Substitutions in a minibinder against a Sphingomonas DUF6968 protein

Target, the DUF6968 domain-containing protein of Sphingomonas sp. Leaf343, or possibly one domain of it: MEYSMEQFLGRQISKPDYIRHVFLDSALGPDTGEIRLWMPYHEKAGYWSCLIQISWQSNTHYSIATADDPIGALVSACYMIRALVDASKRSVYYRKQDHGGMPFWINPIISNEVNNRVTGLLKKFETSEIQKIEHQLGV

Starting binder, 91 residues: MKELEKLVEEYKKEARKILKEFKKSGDDEEFSRKMFLLGFKFRKKIAKEAKKNGIDPKEFLKAFLEMDEFLIEIHGEQHEFIDRKRLKEKQ

Modelled complex:
Amino acid sequence: MEYSMEQFLGRQISKPDYIRHVFLDSALGPDTGEIRLWMPYHEKAGYWSCLIQISWQSNTHYSIATADDPIGALVSACYMIRALVDASKRSVYYRKQDHGGMPFWINPIISNEVNNRVTGLLKKFETSEIQKIEHQLGV
Amino acid sequence: MKELEKLVEEYKKEARKILKEFKKSGDDEEFSRKMFLLGFKFRKKIAKEAKKNGIDPKEFLKAFLEMDEFLIEIHGEQHEFIDRKRLKEKQ
């Protein structure tokens, strides 16, 4: 049985603005898939929405991420993609990057102070690991 | 704000019904269609209720985040069910 989002919405959905091809490694064997993302749009109610679609194996999911501005909606979309990838319990790779290559992000509604502290800790760890790698390679 | 909380709880109940239907039918496309439609419906209901009550967008976006967290949980359960069923069929 075949369904499309156009059938759900009664209108044609445009082509995605961004497509990332991913590789999946799962208990059922290797496979490929797509992470699809649309440009954010403004809702009448005063917030921004960003449509995403995750398509792999025989499964496809549409979701909408939201925020109070268009950049926030894009960032929230990437976070939602990462969370959905993690919840799938599949190893999803983009050019050897885990989690479909999606960055970790703390929703801007939560707290700038928490965001800054977490980011600072990650930066310190990253610097330390790069220094170890450079030392090993003699650079 | 109790009005938005009630709508989020109603969303969660409907989402669990959709998951239960999926566990019986195994229809991935129907599950995905119903979950997306449910989210679309409740975001509109919450935004409308918030406007009616003069609730700031920052507050009703928190309700959307709660819905998103539950959505992610439901999709995780769907994937676990698919994997468990496929492994049994290979035995």
């Amino acid at each position: 049985m075949e369904y499309s989002m156009e059938q759900f919405l009664g209108r044609q959905i445009s082509k995605p603005d961004y497509i990332r091809h991913v590789f999946l490694d799962s208990a059922l064997g290797p496979d490929t898939g797509e992470i699809r993302l649309w440009m954010p749009y403004h809702e009448k109610a005063g917030y921004w929405s960003c449509l995403i679609q995750i398509s792999w194996q025989s499964n496809t999911h549409y979701s909408i991420a939201t925020a109070d501005d268009p950049i926030g909606a894009l960032v929230s979309a990437c976070y939602m993609i990462r969370a959905l990838v993690d919840a799938s319990k599949r190893s999803v790779y983009y050019r050897k990057q885990d989690h479909g290559g999606m960055p970790f992000w703390i929703n801007p509604i939560i707290s700038n102070e928490v965001n800054n502290r977490v980011t600072g800790l990650l930066k310190k760890f990253e610097t330390s690991e790069i220094q170890k790698i450079e030392h090993q390679l003699g650079v | 704000m109790k009005e938005l909380e009630k709508l989020v709880e109603e969303y969660k109940k409907e989402a669990r019904k959709i998951l239960k239907e999926f566990k019986k039918s195994g229809d991935d496309e129907e599950f995905s269609r119903k979950m997306f439609l449910l989210g679309f419906k409740f975001r509109k209901k919450i935004a409308k209720e918030a406007k009616k009550n003069g609730i700031d967008p920052k507050e009703f976006l928190k309700a959307f985040l709660e819905m998103d967290e539950f959505l992610i949980e439901i999709h995780g359960e769907q994937h676990e069910f698919i994997d468990r069923k496929r492994l049994k069929e290979k035995q």

The binder meets the site with its second and third helices. Helix 2 lies against the target's N-terminal residues, including Met5 and Phe8, and the strand from Thr60 to Ile64. Helix 3 runs from target Tyr47, Thr66 and Ile109, along the helix bearing Met80, Ala83 and Leu84, to the loop at Arg90. All structures and binding effects described here are computed, and none is measured. Each candidate is built on the incumbent, the best design so far, and compared with it.

1. K58M+F64M in the binder greatly weakens predicted binding. Binder Phe64 rests on target Tyr47 and Thr66, whereas Met64 keeps only Thr66. Met58 settles against target Ile109, which Lys58 merely grazes, while binder Leu61 loses target Thr66 and Asp68. New contacts from binder Ala47 and Phe60 do not compensate. A flexible methionine may be a poor replacement for a flat ring beside the target's tyrosine, though either substitution could be responsible.

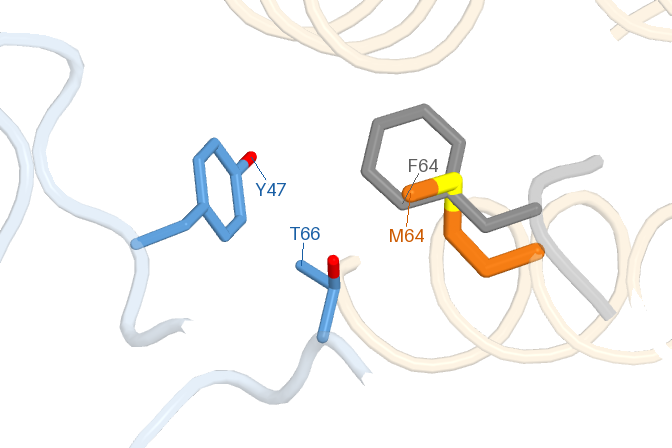
F64M beside target Tyr47 and Thr66, with the old side chain in gray, the new one in orange and target residues in blue. Only one of the repeated predictions is pictured each time, with dashes for its possible hydrogen bonds; the text goes by what most predictions agree on, which may be fewer bonds.

2. After L61N+D83E, the binder is expected to show a large loss in affinity. In the incumbent, Leu61 nestles among target Tyr47, Thr66, Ala67, Asp68 and Ile109, and binder Asp83 forms a salt bridge with target Arg90. The candidate yields no reliable bound structure, so its contacts are unknown. Glutamate preserves the charge at 83, which makes the polar amide at 61, in a largely nonpolar niche, the likelier cause.

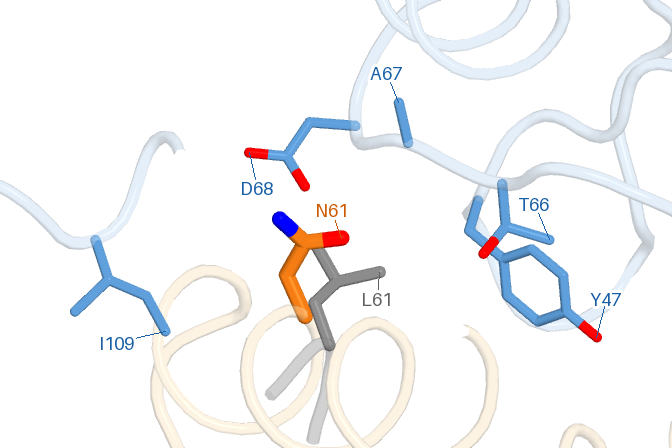
L61N with target Tyr47, Thr66, Ala67, Asp68 and Ile109.

3. F64Y+L71I versus the incumbent: much weaker in the prediction. The binder can no longer be placed on the target with confidence. Tyrosine adds a hydroxyl to the ring that lay against target Tyr47 and Thr66, and there may be no room or partner for it. Binder Leu71 only brushes target Ser63, but a β-branched isoleucine could disturb its helix.

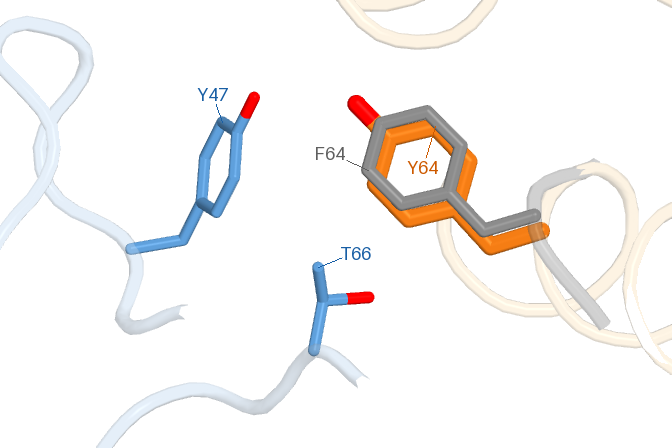
F64Y with target Tyr47 and Thr66.

4. D28T+L61M appears to have little effect on modelled binding, and the incumbent stays. Binder Met61 holds target Tyr47, Thr66 and Ala67 but gives up Asp68 and Ile109. Where binder Asp28 hardly reaches target Asn59, Thr28 leans on it and hydrogen-bonds to the backbone of Ser58. Binder Arg33 also picks up target Met5. Another long nonpolar side chain seems acceptable at 61, although the gains elsewhere could hide a cost.

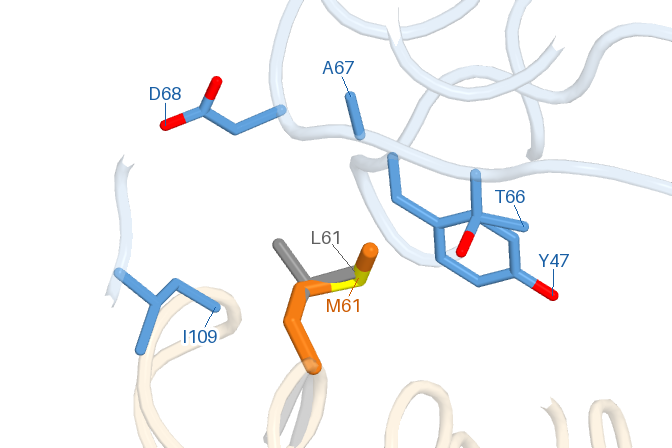
L61M with target Tyr47, Thr66, Ala67, Asp68 and Ile109.

5. Relative to the incumbent, E29R+L61T seems to strongly disfavor complex formation in the prediction. Binder Thr61 retains only target Tyr47 and Ala67, and binder Leu65 loses target Asn107. Arg29 finds no lasting partner, but Glu29 only skimmed the target's N-terminus. Binder Lys58 now meets target Asp68 and binder His79 hydrogen-bonds to target Arg90, without rescuing the candidate. Together with the asparagine and methionine results, this suggests that short polar side chains fill the space at 61 poorly.

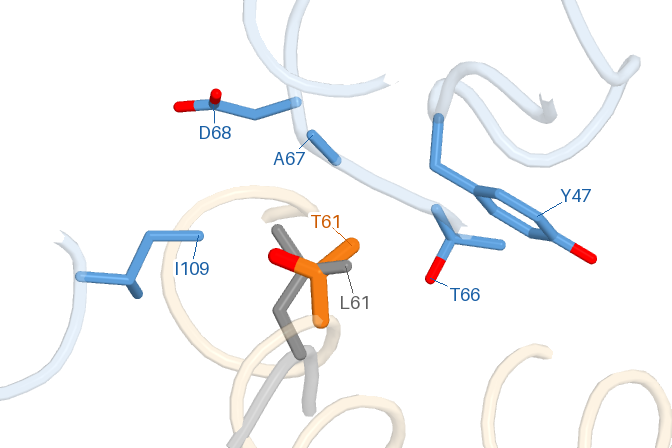
L61T with target Tyr47, Thr66, Ala67, Asp68 and Ile109.

6. Modelling E29H+E30K suggests essentially unchanged binding, so neither substitution is kept. Binder position 29 trades a glancing contact with target Met1, Glu2 and Tyr3 for an equally faint one with Ser58. Position 30 has no stable contact as glutamate or lysine, and binder Phe40 gains target Phe8. Both acids appear dispensable, as might be expected at the margin of an interface.

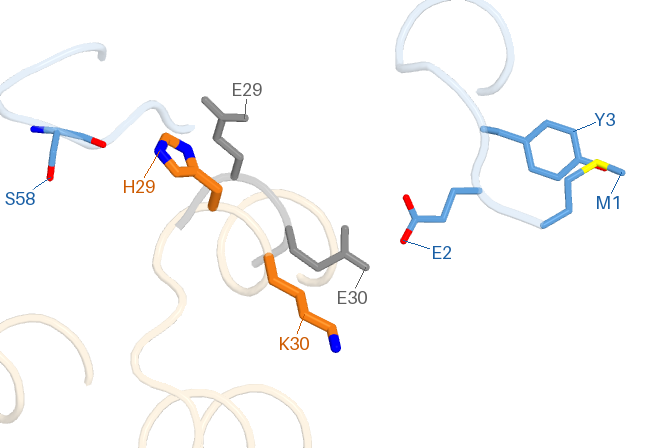
E29H+E30K with target Met1, Glu2, Tyr3 and Ser58.

7. R43M+F64M in the binder sharply weakens computed binding. The incumbent's Arg43 lies against target Ile64, and its Phe64 against target Tyr47 and Thr66. With both replaced, no trustworthy complex emerges. F64M now features in two heavy losses with different partners, which adds to the suspicion that the phenyl ring matters. The share due to removing the arginine cannot be separated.

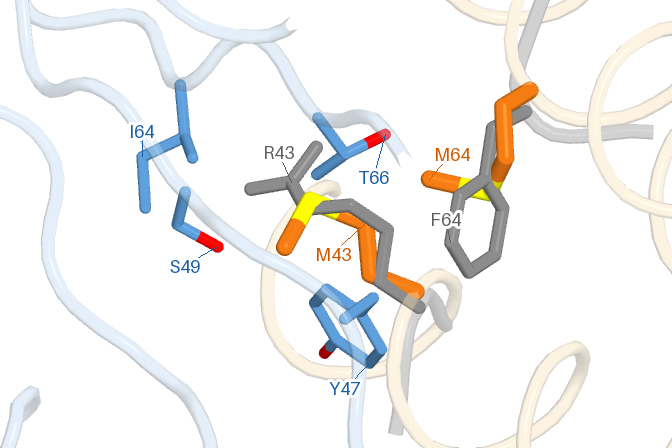
R43M+F64M with target Tyr47, Ser49, Ile64 and Thr66.

8. After L65N+H79F, the binder shows a predicted loss in affinity. Binder Leu65 covers target Asn107 and Ile109, while Asn65 leaves Ile109 and scarcely reaches Asn107. At binder position 79, histidine sits on target Ser88 and Arg90; phenylalanine keeps Ser88 but exchanges Arg90 for Trp56 and His61. The new aromatic packing may be too little to repay the lost nonpolar cover on Ile109, or may itself be unhelpful.

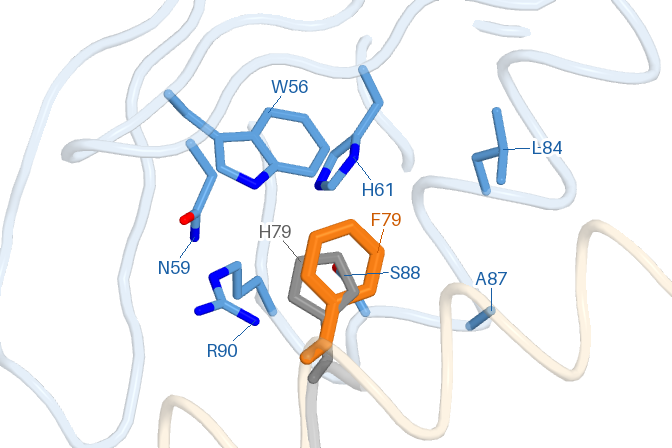
H79F with target Trp56, His61, Ser88, Arg90 and nearby residues.

9. R33N+I72A versus the incumbent: far weaker, as modelled. Binder Arg33 originally rests on target Phe8, and binder Ile72 on target Ala83 and Leu84. The shortened pair gives no dependable binding arrangement. Alanine would probably leave a gap against this hydrophobic face of the target helix, although asparagine's shorter reach may also contribute.

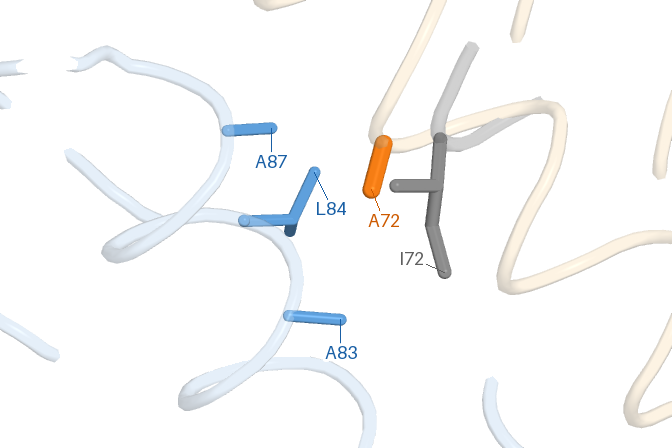
I72A with target Ala83, Leu84 and Ala87.

10. R33Y+R86Q appears to leave predicted binding about level, and the incumbent stands. Binder Tyr33 contacts target Met5 in place of Phe8. Binder Gln86 lets go of target Leu28, which Arg86 touched, and finds no consistent substitute. Unless opposite effects cancel, neither arginine is essential, which shifts suspicion for the previous loss toward I72A.

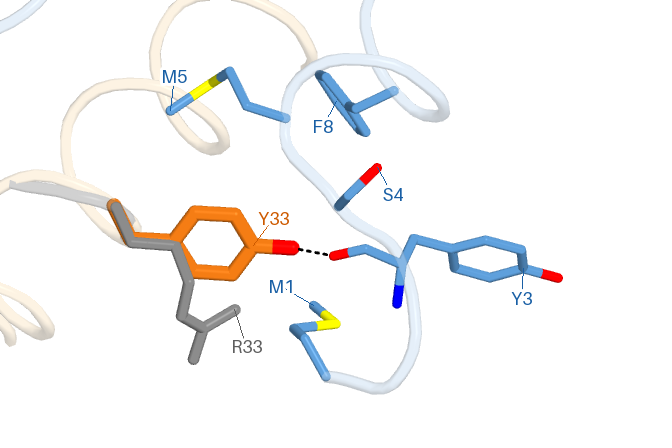
R33Y with target Met1, Tyr3, Ser4, Met5 and Phe8.

11. Relative to the incumbent, R33K+I72L is predicted to strongly disfavor complex formation. Binder Lys33 leaves target Phe8 and just grazes Tyr3, while binder Phe40 takes up Phe8 and binder Leu65 loses target Asn107. Leu72 touches target Ala83 and Leu84, exactly as isoleucine does. These contacts do not readily explain so large a loss. Isoleucine's particular shape may matter, but lysine could share the blame.

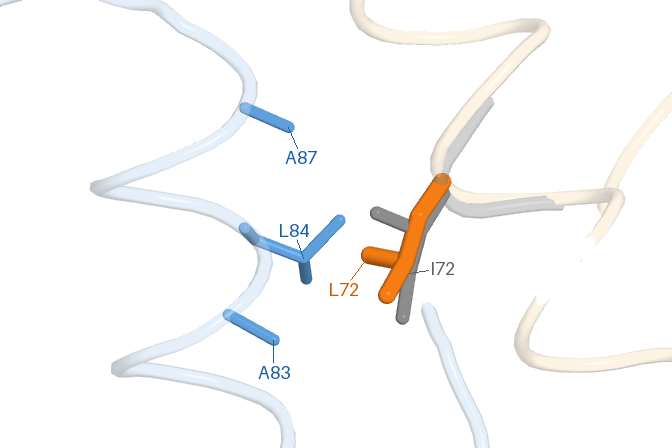
I72L with target Ala83, Leu84 and Ala87.

12. Modelling H75Y+K90N suggests better binding, and this candidate becomes the incumbent, carrying both substitutions forward. Binder His75 hydrogen-bonds to target His61 and lies against both His61 and Leu84. Tyr75 gives up the hydrogen bond, keeps the packing and extends to Ser88. Binder position 90 makes no sustained contact before or after. The larger ring's wider coverage is therefore the more plausible source of the gain, though it is not tested alone.

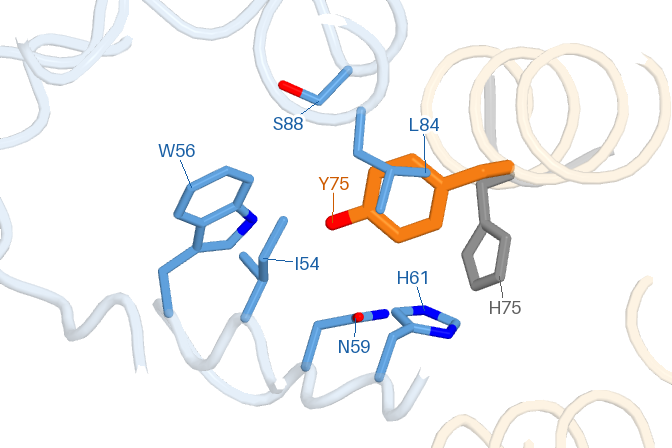
H75Y with target His61, Leu84, Ser88 and nearby residues.

13. D68H+I72L in the binder weakens predicted binding by a wide margin. His68 sits on target Met80 as Asp68 does, and Leu72 adds target Ala87 to Ala83 and Leu84. Binder Glu80 even gains a salt bridge with target Lys89. The contacts thus leave the loss unexplained. I72L has now fared badly with two different partners, hinting that leucine fits less well than isoleucine despite touching as much of the target.

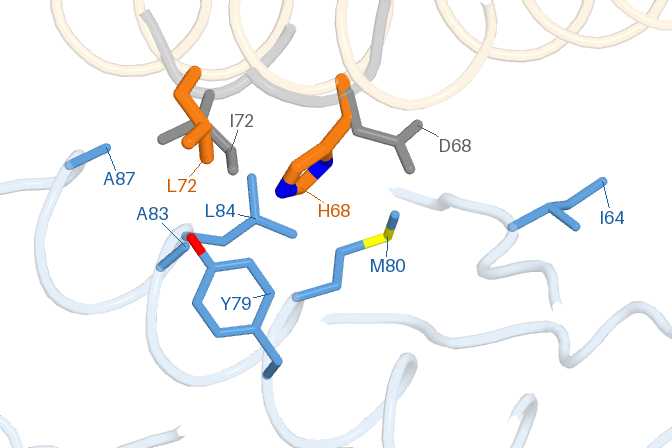
D68H+I72L with target Met80, Ala83, Leu84, Ala87 and nearby residues.

14. After S32E+Y75H, the binder is expected to lose affinity relative to the incumbent. Binder His75 recovers its hydrogen bond to target His61 but loses Ser88. Binder Glu32 touches target Thr60 and His61 and also bonds to His61, at the expense of the bond from Ser32 to the Thr60 backbone. Binder Leu61 gains target Ile109, while binder Phe36 and His79 lose target Ser63 and Arg90, respectively. The result fits a preference for tyrosine at 75, though losing the backbone bond may also cost something.

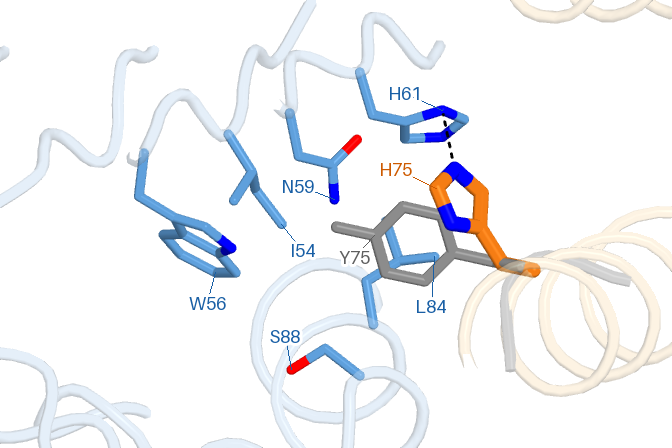
Y75H with target His61, Leu84, Ser88 and nearby residues.

15. F60S+L65V versus the incumbent: weaker by prediction. Binder Ser60 stays in contact with target Tyr47 and hydrogen-bonds to it, but offers much less surface than Phe60. Binder Val65 loses the contact Leu65 makes with target Ile109 and only brushes Asn107. Binder Arg43 gains a hydrogen bond to target Thr66. The added polar bonds apparently do not replace the nonpolar packing, and valine, like asparagine, seems to lack the reach needed at 65.

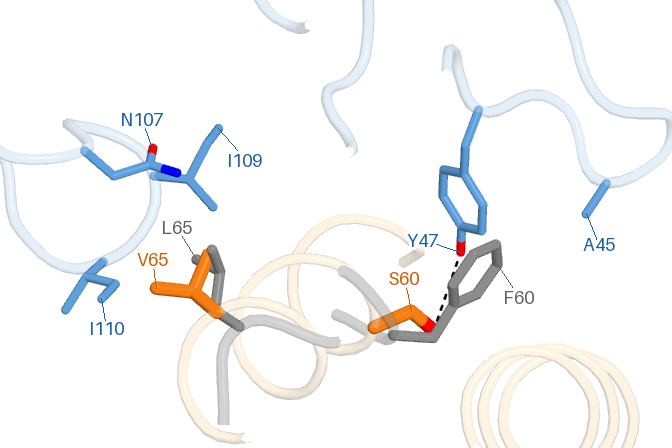
F60S+L65V with target Tyr47, Asn107, Ile109 and nearby residues.

16. R43S+N90I appears to impair modelled binding severely. Binder Ser43 loses the contact Arg43 has with target Ile64 and makes only a faint one with Tyr47. Binder Ile90 lightly touches target Leu28, where Asn90 had no regular partner. Loss of arginine's long side chain is the more evident explanation. Length alone may not suffice, however, since the candidate with methionine here also fared badly, albeit alongside F64M.

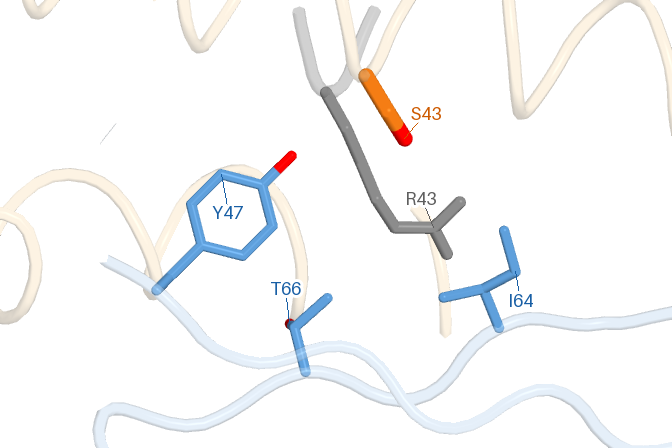
R43S with target Tyr47, Ile64 and Thr66.

17. Relative to the incumbent, S32N+R33E seems to favor complex formation in the prediction, and both substitutions are kept. Binder Asn32 preserves serine's hydrogen bond to the target Thr60 backbone, packs against Thr60 and adds a bond to Asn59. Binder Arg33, which lies on target Leu9 in the incumbent, gives way to a glutamate that touches Met1 and hydrogen-bonds to Ser4. Binder Asp83 gains target Ala27, while binder Phe36 loses target Phe8. The amide and carboxylate both find polar partners, so either or both may supply the gain.

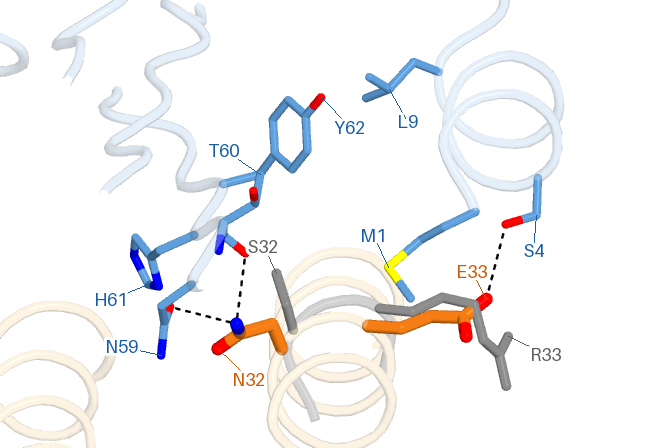
S32N+R33E with target Met1, Ser4, Leu9, Asn59, Thr60 and nearby residues.

The best design overall is candidate 17, which carries S32N+R33E+H75Y+K90N. Its modelled interface is confident, and it is predicted to bind far better than the starting binder.

Final binder: MKELEKLVEEYKKEARKILKEFKKSGDDEEFNEKMFLLGFKFRKKIAKEAKKNGIDPKEFLKAFLEMDEFLIEIYGEQHEFIDRKRLKENQ

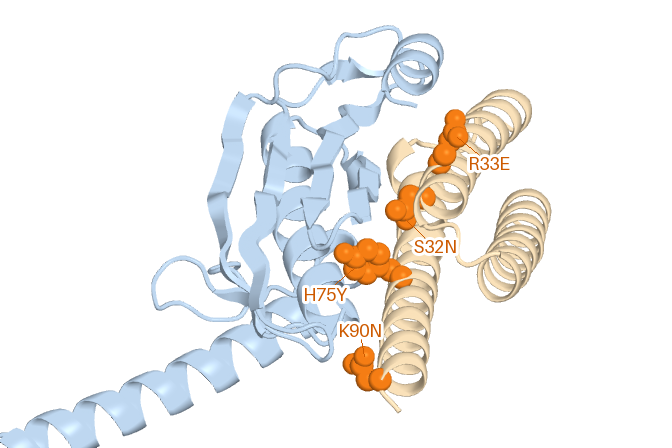
The whole final complex, with the target in pale blue, the binder in pale orange and side chains that differ from the start as orange spheres.

For this target, the predictions favor well-fitted nonpolar side chains along binder helix 3, with the caveat that every substitution was tested in a pair. Phe60, Leu61 and Phe64 gather around target Tyr47, Leu65 covers target Ile109, and Ile72 meets target Ala83 and Leu84. Position 61 appears to accept leucine or methionine, while 64 and 72 do best with their original phenylalanine and isoleucine. Tyrosine is favored at 75, against target His61, Leu84 and Ser88.

On helix 2, the predictions favor keeping Arg43 against target Ile64, and pairing Asn32 with Glu33 to hydrogen-bond to the target's Asn59, Thr60 backbone and Ser4. Binder Phe36, Leu37 and Phe40 cover the hydrophobic patch around target Met5, Phe8 and Leu9, but were never varied. Binder Asp83 retains its salt bridge to target Arg90, and positions 28 to 30 and 86 look comparatively permissive.

The predictions argue against small or polar side chains at binder positions 60, 61 and 65, against shrinking 43 or 72, and against assuming that close relatives will do at 64 or 72. Extra hydrogen bonds and salt bridges appear in several candidates that lose predicted affinity, so they seem most useful when the nonpolar core is left intact.